User: What surface does the nanobody cover on this target, a bacterial type II toxin-antitoxin mRNA interferase toxin of the RelE/StbE family?

Target sequence: MREVIITSSFKKDYKRLKRSARYNMDELQKVVEQLSISILPLAQKYRDHSLTGNLNYCRECHIRPDWLFIYRLDENDLVLVRTGSHSDLSNLQNG

Starting nanobody: QVQLQESGGGLVQPGGSLRLSCAASGTSFFSLAVGWYRQAPGKERELVASIFPRGLTSYAESVEGRFTISRDNVKNTLYLQMNSLKPEDTAMYYCRDVVGDSWGQGTQVTVSS

Predicted starting complex, target first:
């Protein structure tokens, strides 16, 4: 089992998306659960892939086509880095 | 003010059991997951057990098979049943929504012969 570690940026992203009511947060929770117990690879629909540049060692998946989730898998940890639309995350290198 | 109220800690002999409780004042537990953390003196807090909104539980290897996390949705209360306690389980125990902003005062668990 991986420990779930949440960054300050992810907390802000999460709260913003939850308040908007446009996002079914259960869908994100499902992916986090799968990753925390090492159910890999994620299903093809999530289009999970590695990132490069300033997000080195991070992965990105698509909860929905315009709903991104950026995370990192360490030896024993799942680090939640960012989540949001392409617009929300536009200053990051996306896959 | 949002506060988490941990209780149920105490002094217990090795092999003993304790049940910790956590009630949230003015907050909901529901986000990604809720969990129990512990911090021994001089160490960082570590996640011990978590429970997800759909009921999936997860445990640190050091406590798996000995600890059981559960939740009472009506009372909005989180529990940690700790069996077969060992001296290395001695720590301050905290409950927390994993996306929450605050820690409670915690409840001390001391396992000593």
């Amino acid at each position: 089992m991986r420990e779930v570690i949440i960054t300050s940026s992810f907390k802000k992203d999460y709260k913003r998306l939850k308040r908007s009511a446009r996002y079914n947060m259960d869908e994100l929770q499902k992916v986090v659960e799968q990753l925390s117990i090492s159910i890999l690879p994620l299903a093809q629909k999530y289009r999970d892939h590695s990132l490069t540049g300033n997000l080195n060692y991070c992965r990105e998946c698509h909860i929905r086509p315009d709903w991104l989730f950026i995370y990192r898998l360490d030896e024993n940890d799942l680090v939640l880095v960012r989540t949001g639309s392409h617009s929300d995350l536009s200053n990051l290198q996306n896959g | 003010q949002v506060q988490l109220q941990e209780s149920g800690g105490g002094l217990v002999q090795p092999g003993g059991s304790l049940r910790l409780s956590c009630a949230a004042s003015g907050t909901s537990f529901f986000s990604l997951a809720v969990g129990w953390y512990r911090q021994a003196p001089g160490k960082e807090r570590e996640l011990v057990a978590s429970i997800f909104p759909r009921g999936l539980t997860s445990y640190a290897e050091s406590v798996e098979g000995r600890f059981t996390i559960s939740r009472d949705n009506v009372k909005n209360t989180l529990y940690l049943q700790m069996n077969s306690l060992k001296p290395e389980d001695t720590a301050m125990y905290y409950c927390r929504d994993v996306v929450g902003d605050s820690w409670g005062q915690g409840t001390q668990v001391t396992v000593s012969s």

Model: The surface in question consists mainly of the toxin's N-terminal strand and the two helices that follow, a mix of hydrophobic and charged side chains. All structures and binding outcomes here are computed rather than measured. Numbering runs sequentially along each chain, not by an antibody scheme. Each trial changes the nanobody and is compared with the best design so far, called the reference.

User: What does S31A in CDR1 do?

Model: S31 has no assignable contacts, because the starting design cannot be reliably placed on the target. Computed binding stays about level. Removing the hydroxyl leaves the placement uncertain, and the starting design remains the reference.

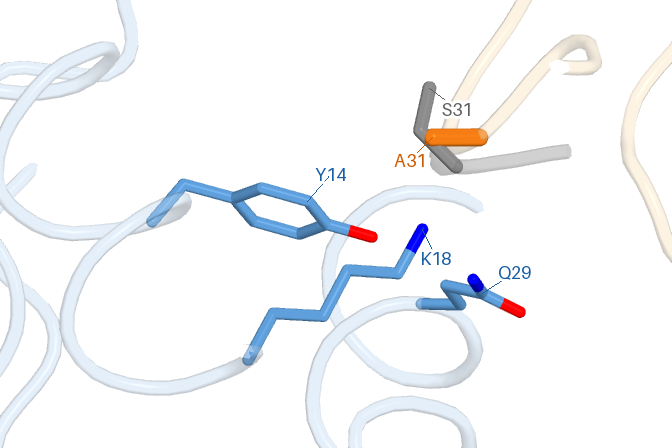
S31A is shown near target Y14, K18 and Q29, with the old side chain gray, the new one orange and target residues blue. These views use one predicted model apiece and draw its polar contacts as dashes; the text follows the consensus of the predictions, so the two can differ.

User: And S58G, in CDR2?

Model: The contacts of S58 are likewise unknown. Computed binding goes up, and this variant becomes the reference. The nanobody now has a defined position, with G58 just grazing target M1. Glycine offers so little contact that the benefit probably comes from freeing space or allowing a different backbone shape.

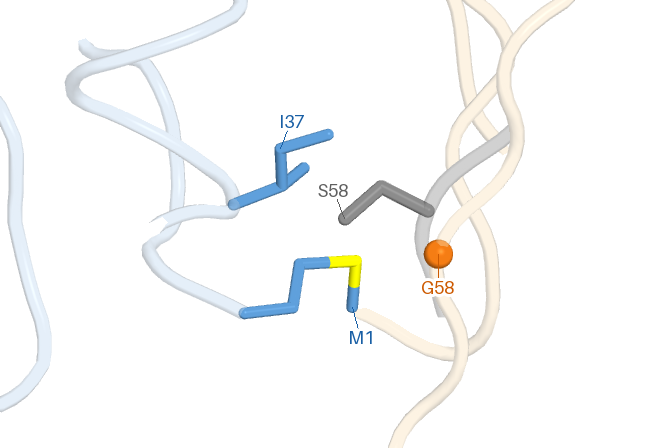
S58G is shown with target M1 and I37.

User: How does V98Y in CDR3 fare?

Model: V98 rests against target V4 in the N-terminal strand. The variant is predicted to bind far more weakly, so valine stays. No reliable complex emerges, which suggests that the larger ring is hard to accommodate in this version of the nanobody.

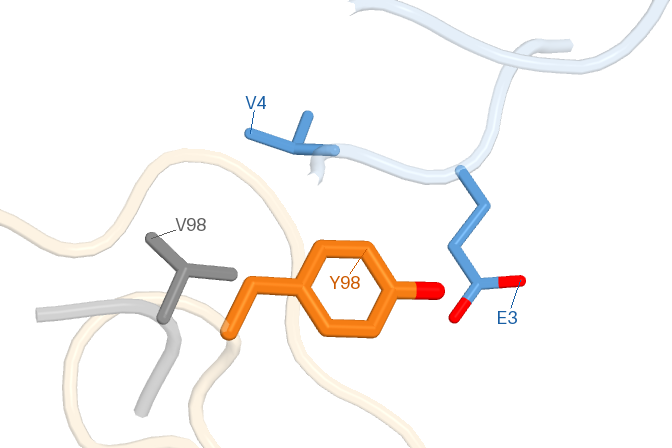
V98Y is shown beside target E3 and V4.

User: What about S31R, L32Y and G58H together?

Model: S31 makes a backbone hydrogen bond to target Q29, L32 nestles among target F10, Y14, L28 and Q29, and G58 brushes target M1. The combination badly underperforms in silico and is dropped. The nanobody loses its defined placement. All three side chains grow, so crowding is plausible, but no single substitution can be blamed.

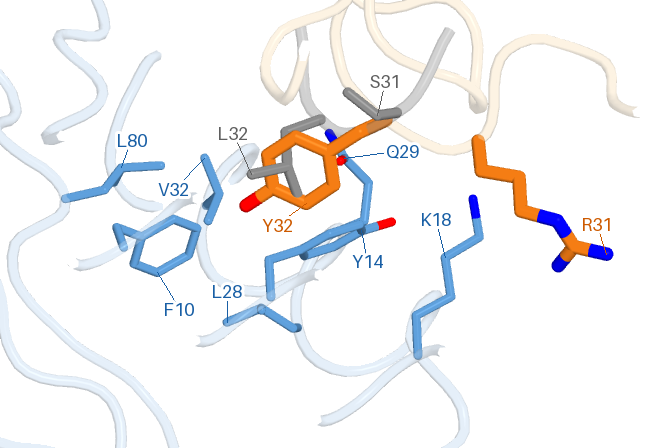
L32Y and S31R are shown among target residues including F10, Y14, L28 and Q29.

User: What happens with G58W alone?

Model: G58 has only its faint contact with target M1. With tryptophan, computed binding goes down steeply, and glycine is kept. There is no dependable pose to inspect, but the isolated change supports the idea that this position needs glycine's small size or flexibility.

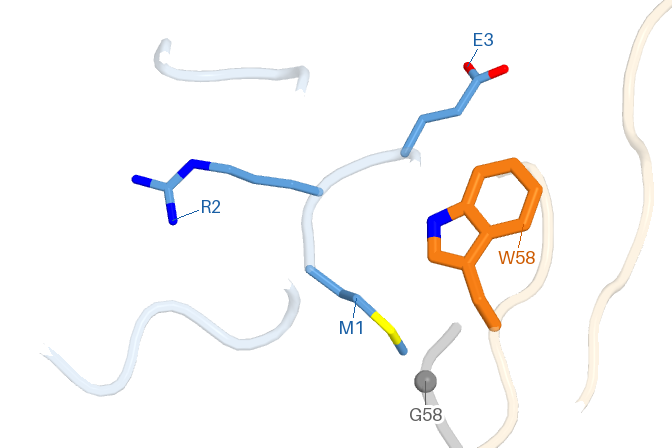
G58W is shown with target M1, R2 and E3.

User: What does F52A in CDR2 do?

Model: F52 lies against target E33, S36 and I37 on the second helix. The alanine variant is predicted to bind much more weakly and is set aside. It cannot be placed with confidence, probably because a methyl group cannot cover the helical surface that the phenyl ring buries.

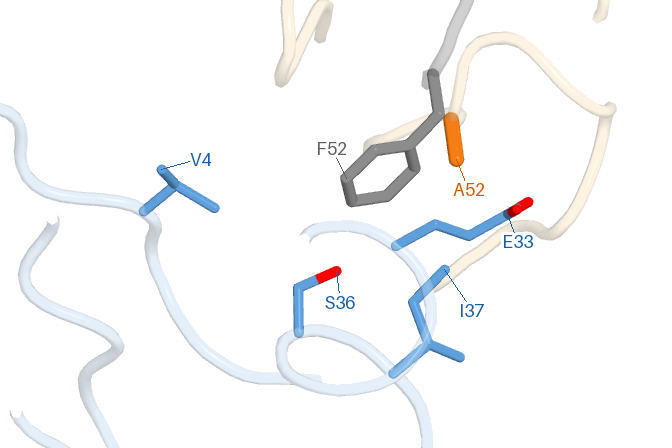
F52A is shown with target V4, E33, S36 and I37.

User: How about V98S?

Model: This replaces the valine that sits on target V4. Computed binding goes down, leaving the reference unchanged. S98 only skims target V4 and I6, and binder L32 loses contact with target L28. A small polar side chain seems a poor partner for this hydrophobic stretch of strand.

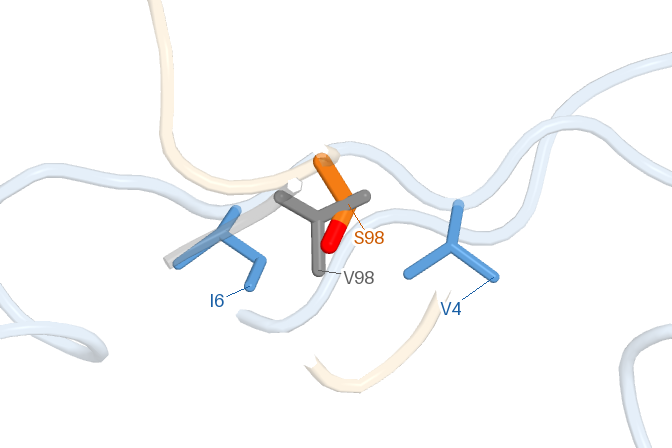
V98S is shown beside target V4 and I6.

User: What comes of pairing S31W with V99F?

Model: S31 has its backbone hydrogen bond to target Q29, while V99 in CDR3 makes one to target K11 and leans on target Y14. The pair outperforms the reference in silico, and both substitutions are carried forward.

Those hydrogen bonds persist. W31 adds a backbone hydrogen bond to target Y14 and lies against Y14 and K18, while F99 spreads over target I6, K11, Y14 and K15. Binder R54 gains a backbone hydrogen bond to target E33. In exchange, binder L32 leaves target F10 and L28, and binder D101 loses its salt bridge to target K11. Aromatic rings covering the tyrosine and the lysines' hydrocarbon stems probably outweigh these losses, though neither substitution can be credited alone.

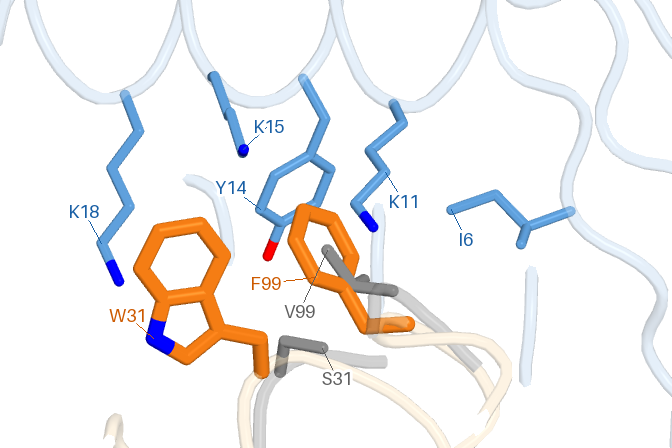
V99F and S31W are shown with target I6, K11, Y14, K15 and K18.

User: And S50V with G58L, both in CDR2?

Model: S50 lightly touches target M1, and G58 grazes target M1 and I37. Computed binding goes down sharply, so neither is kept. The complex is no longer well defined. That fits a preference for glycine at binder position 58, although V50 may also contribute.

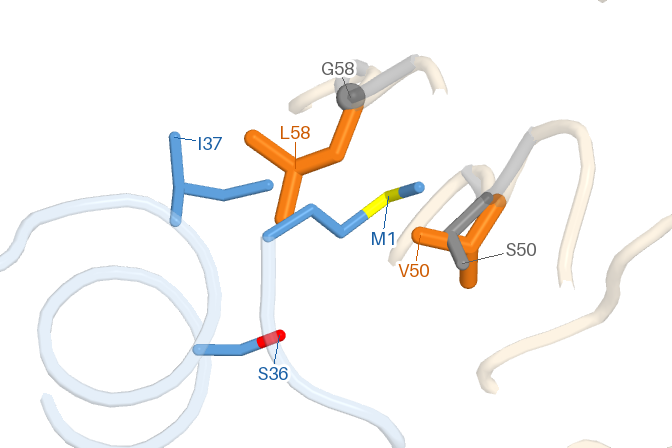
G58L and S50V are laid onto the earlier design's pose, with target M1, S36 and I37.

User: What does V98Y do with W31 and F99 in place?

Model: V98 still contacts target V4. The variant underperforms in silico by a wide margin, and valine remains. Y98 also meets target V4, and binder L32 gains contact with target I6, so the contacts do not explain the drop.

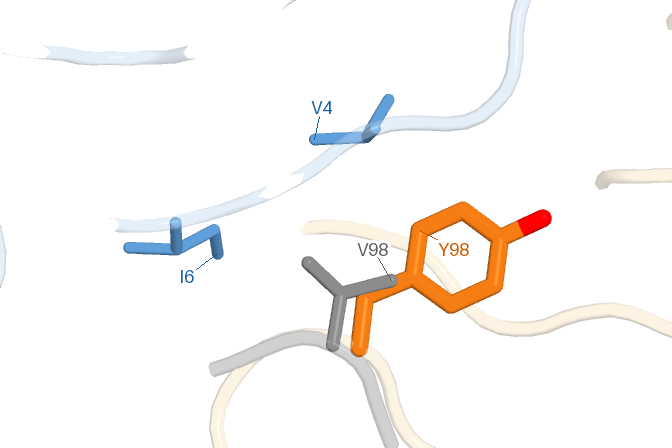
V98Y is shown with target V4 and I6.

User: What about a trial combining F52L, L56Y and G58K?

Model: F52 covers target V4, E33, S36 and I37. L56 shares target E33 and I37, and G58 skims target M1 and I37. This variant is predicted to bind far more weakly and is discarded. It has no trustworthy placement. Losing the phenyl ring or the glycine could each be costly, but the three effects cannot be separated.

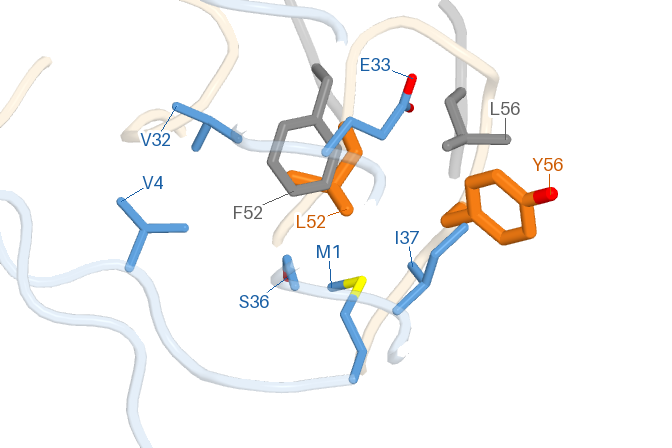
F52L and L56Y are shown with target residues including V4, E33, S36 and I37.

User: How does G100S in CDR3 fare?

Model: G100 makes only glancing contact with target K11. Computed binding goes up, and S100 joins the reference. Serine touches that lysine just as lightly. It might restrain the loop in a useful shape, but the contacts themselves offer no explanation.

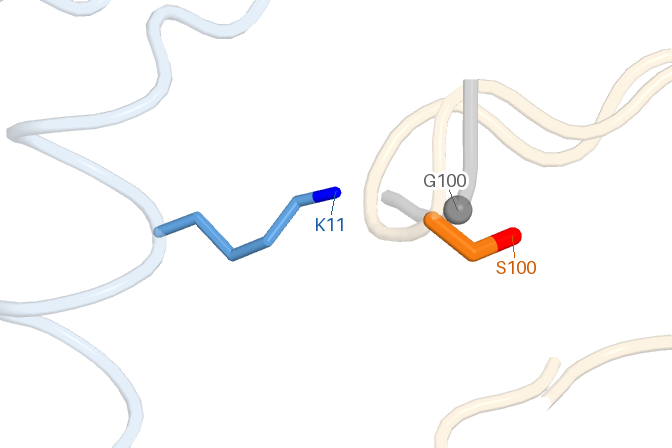
G100S is shown near target K11.

User: And V98Y on the design carrying S100?

Model: The valine again sits against target V4. The tyrosine variant is predicted to bind more weakly, so the reference stands. Y98 keeps the same partner, and its extra bulk apparently brings no useful new contact.

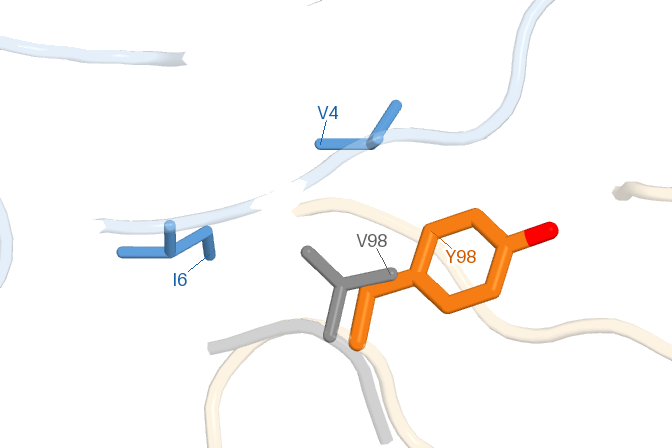
V98Y is shown next to target V4 and I6.

User: What does F30L in CDR1 change?

Model: F30 has no consistent contact with the target. The variant performs about the same in silico, and F30 is retained. Leucine finds no steady partner either, suggesting that this side chain lies outside the working interface.

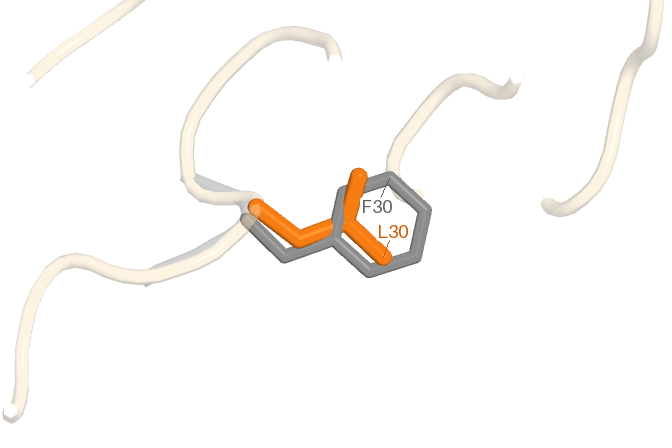
F30L is shown with no target residue close enough to be drawn.

User: What happens with A33G, V98Y and D101N together?

Model: A33 in CDR1 has no lasting target contact, V98 rests on target V4, and D101 in CDR3 brushes target I6. The combination is predicted to bind more tightly and becomes the reference.

Each new residue keeps its predecessor's contact pattern, while binder W31 loses its backbone hydrogen bond to target Y14, so the contacts do not account for the gain. Since V98Y alone underperforms on the same reference, one or both companions must matter. Perhaps G33 makes room for the ring, or removing the charge at 101 alters the loop. Whether tyrosine itself helps is unresolved.

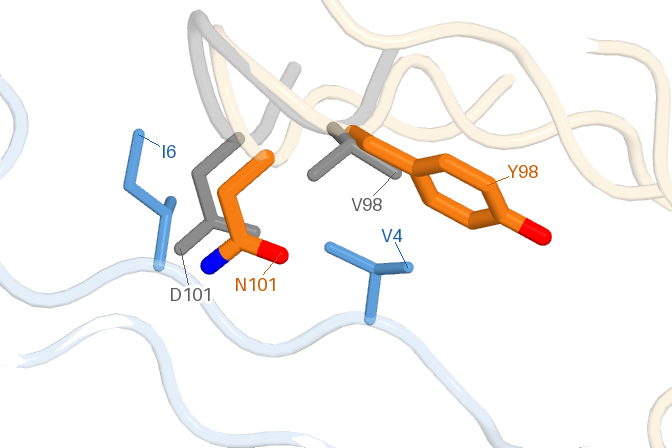
V98Y and D101N are shown with target V4 and I6.

User: How about F52W?

Model: F52 spans target V4, E33, S36 and I37. Computed binding goes down a long way, and phenylalanine stays. W52 reaches target V32 but gives up I37. Binder L32 also leaves target Y14, and binder R54 no longer lies against target E33 or near the like-charged K30. The larger ring probably shifts the nanobody enough to disturb its fit on both helices.

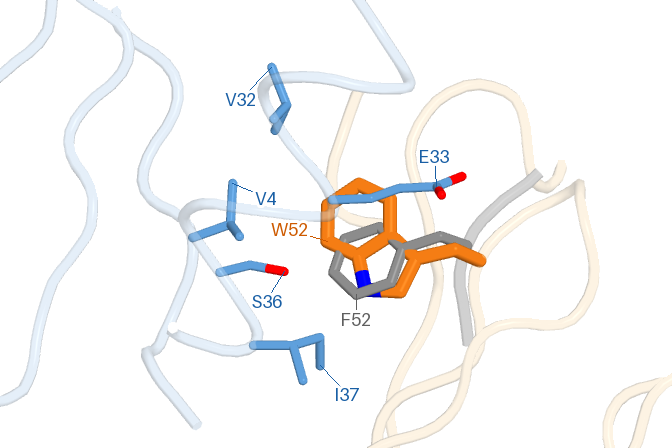
F52W is shown with target V4, V32, E33, S36 and I37.

User: What do W31F and L32T do as a pair?

Model: W31 lies on target Y14 and K18 with a backbone hydrogen bond to target Q29, and L32 also touches target Y14. The pair underperforms in silico and is not adopted. F31 keeps those contacts and adds a backbone hydrogen bond to target Y14, T32 meets target I6 instead of Y14, and binder R54 gains contact with target Q29. The smaller side chains may bury less hydrophobic surface, though their separate effects are unknown.

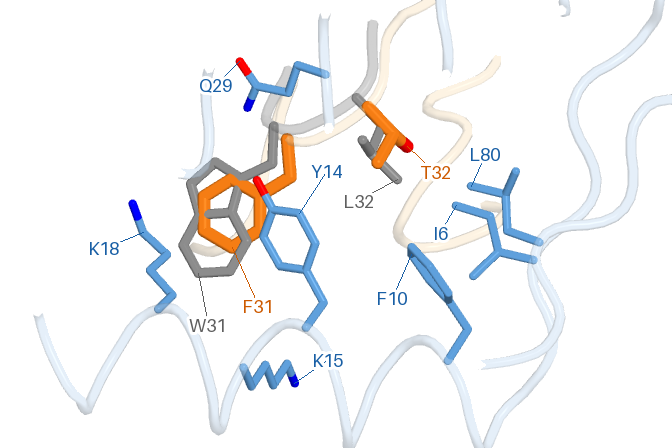
W31F and L32T are shown with target residues including I6, Y14, K18 and Q29.

User: And F99R?

Model: F99 covers target I6, K11, Y14 and K15. The arginine variant is predicted to bind much more weakly, so F99 stays. R99 only grazes target I6 and K11, and binder L32 loses target Y14. The likely cost is trading a well-seated ring for a positive charge beside two lysines.

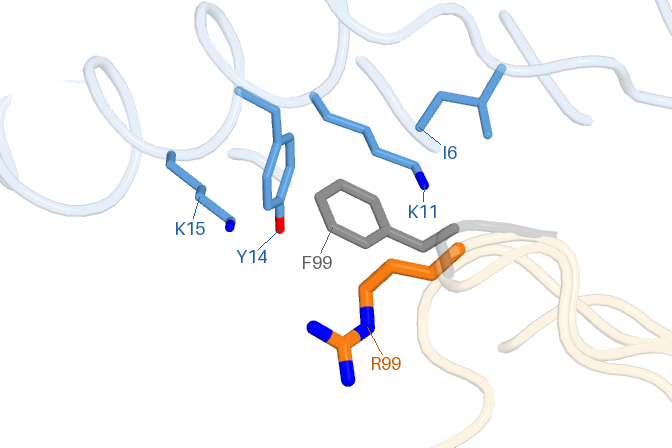
F99R is shown with target I6, K11, Y14 and K15.

User: Which design comes out best overall?

Model: It carries S31W, A33G, S58G, V98Y, V99F, G100S and D101N. It is predicted to bind far more tightly than the starting nanobody, with a confidently modelled interface.

Final sequence: QVQLQESGGGLVQPGGSLRLSCAASGTSFFWLGVGWYRQAPGKERELVASIFPRGLTGYAESVEGRFTISRDNVKNTLYLQMNSLKPEDTAMYYCRDYFSNSWGQGTQVTVSS

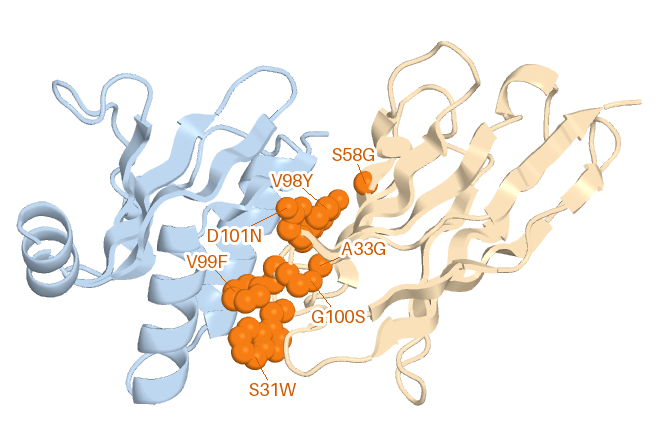
The whole final complex is shown with the target pale blue, the binder pale orange and the side chains that differ from the start as orange spheres.

User: What does this target want from a binder?

Model: The predictions favor aromatic and hydrophobic cover on both helices. On the first, binder W31, L32 and F99 gather around target Y14, with the rings also lying along nearby lysines. On the second, binder F52 and L56 cover target E33 and I37, and phenylalanine suits position 52 much better than alanine or tryptophan. Binder P53 meets target Q29, and binder R54 forms a salt bridge with target E33 despite sitting near target K30.

Along the N-terminal strand, binder Y98 rests on target V4, while binder R96 pairs with target E3 and hydrogen-bonds to the backbone of target V4. Framework residues Y37 and L47 also touch target E3. Binder positions 37, 47, 53, 54 and 96 are never varied, so their importance is inferred from contacts alone.

The predictions also favor glycine at binder position 58 and serine at 100, though both make little contact. They argue against bulk at 58, shrinking 31 and 32 together, arginine at 99 and serine at 98. At 98 they prefer valine to a lone change to tyrosine, which comes out ahead only alongside G33 and N101.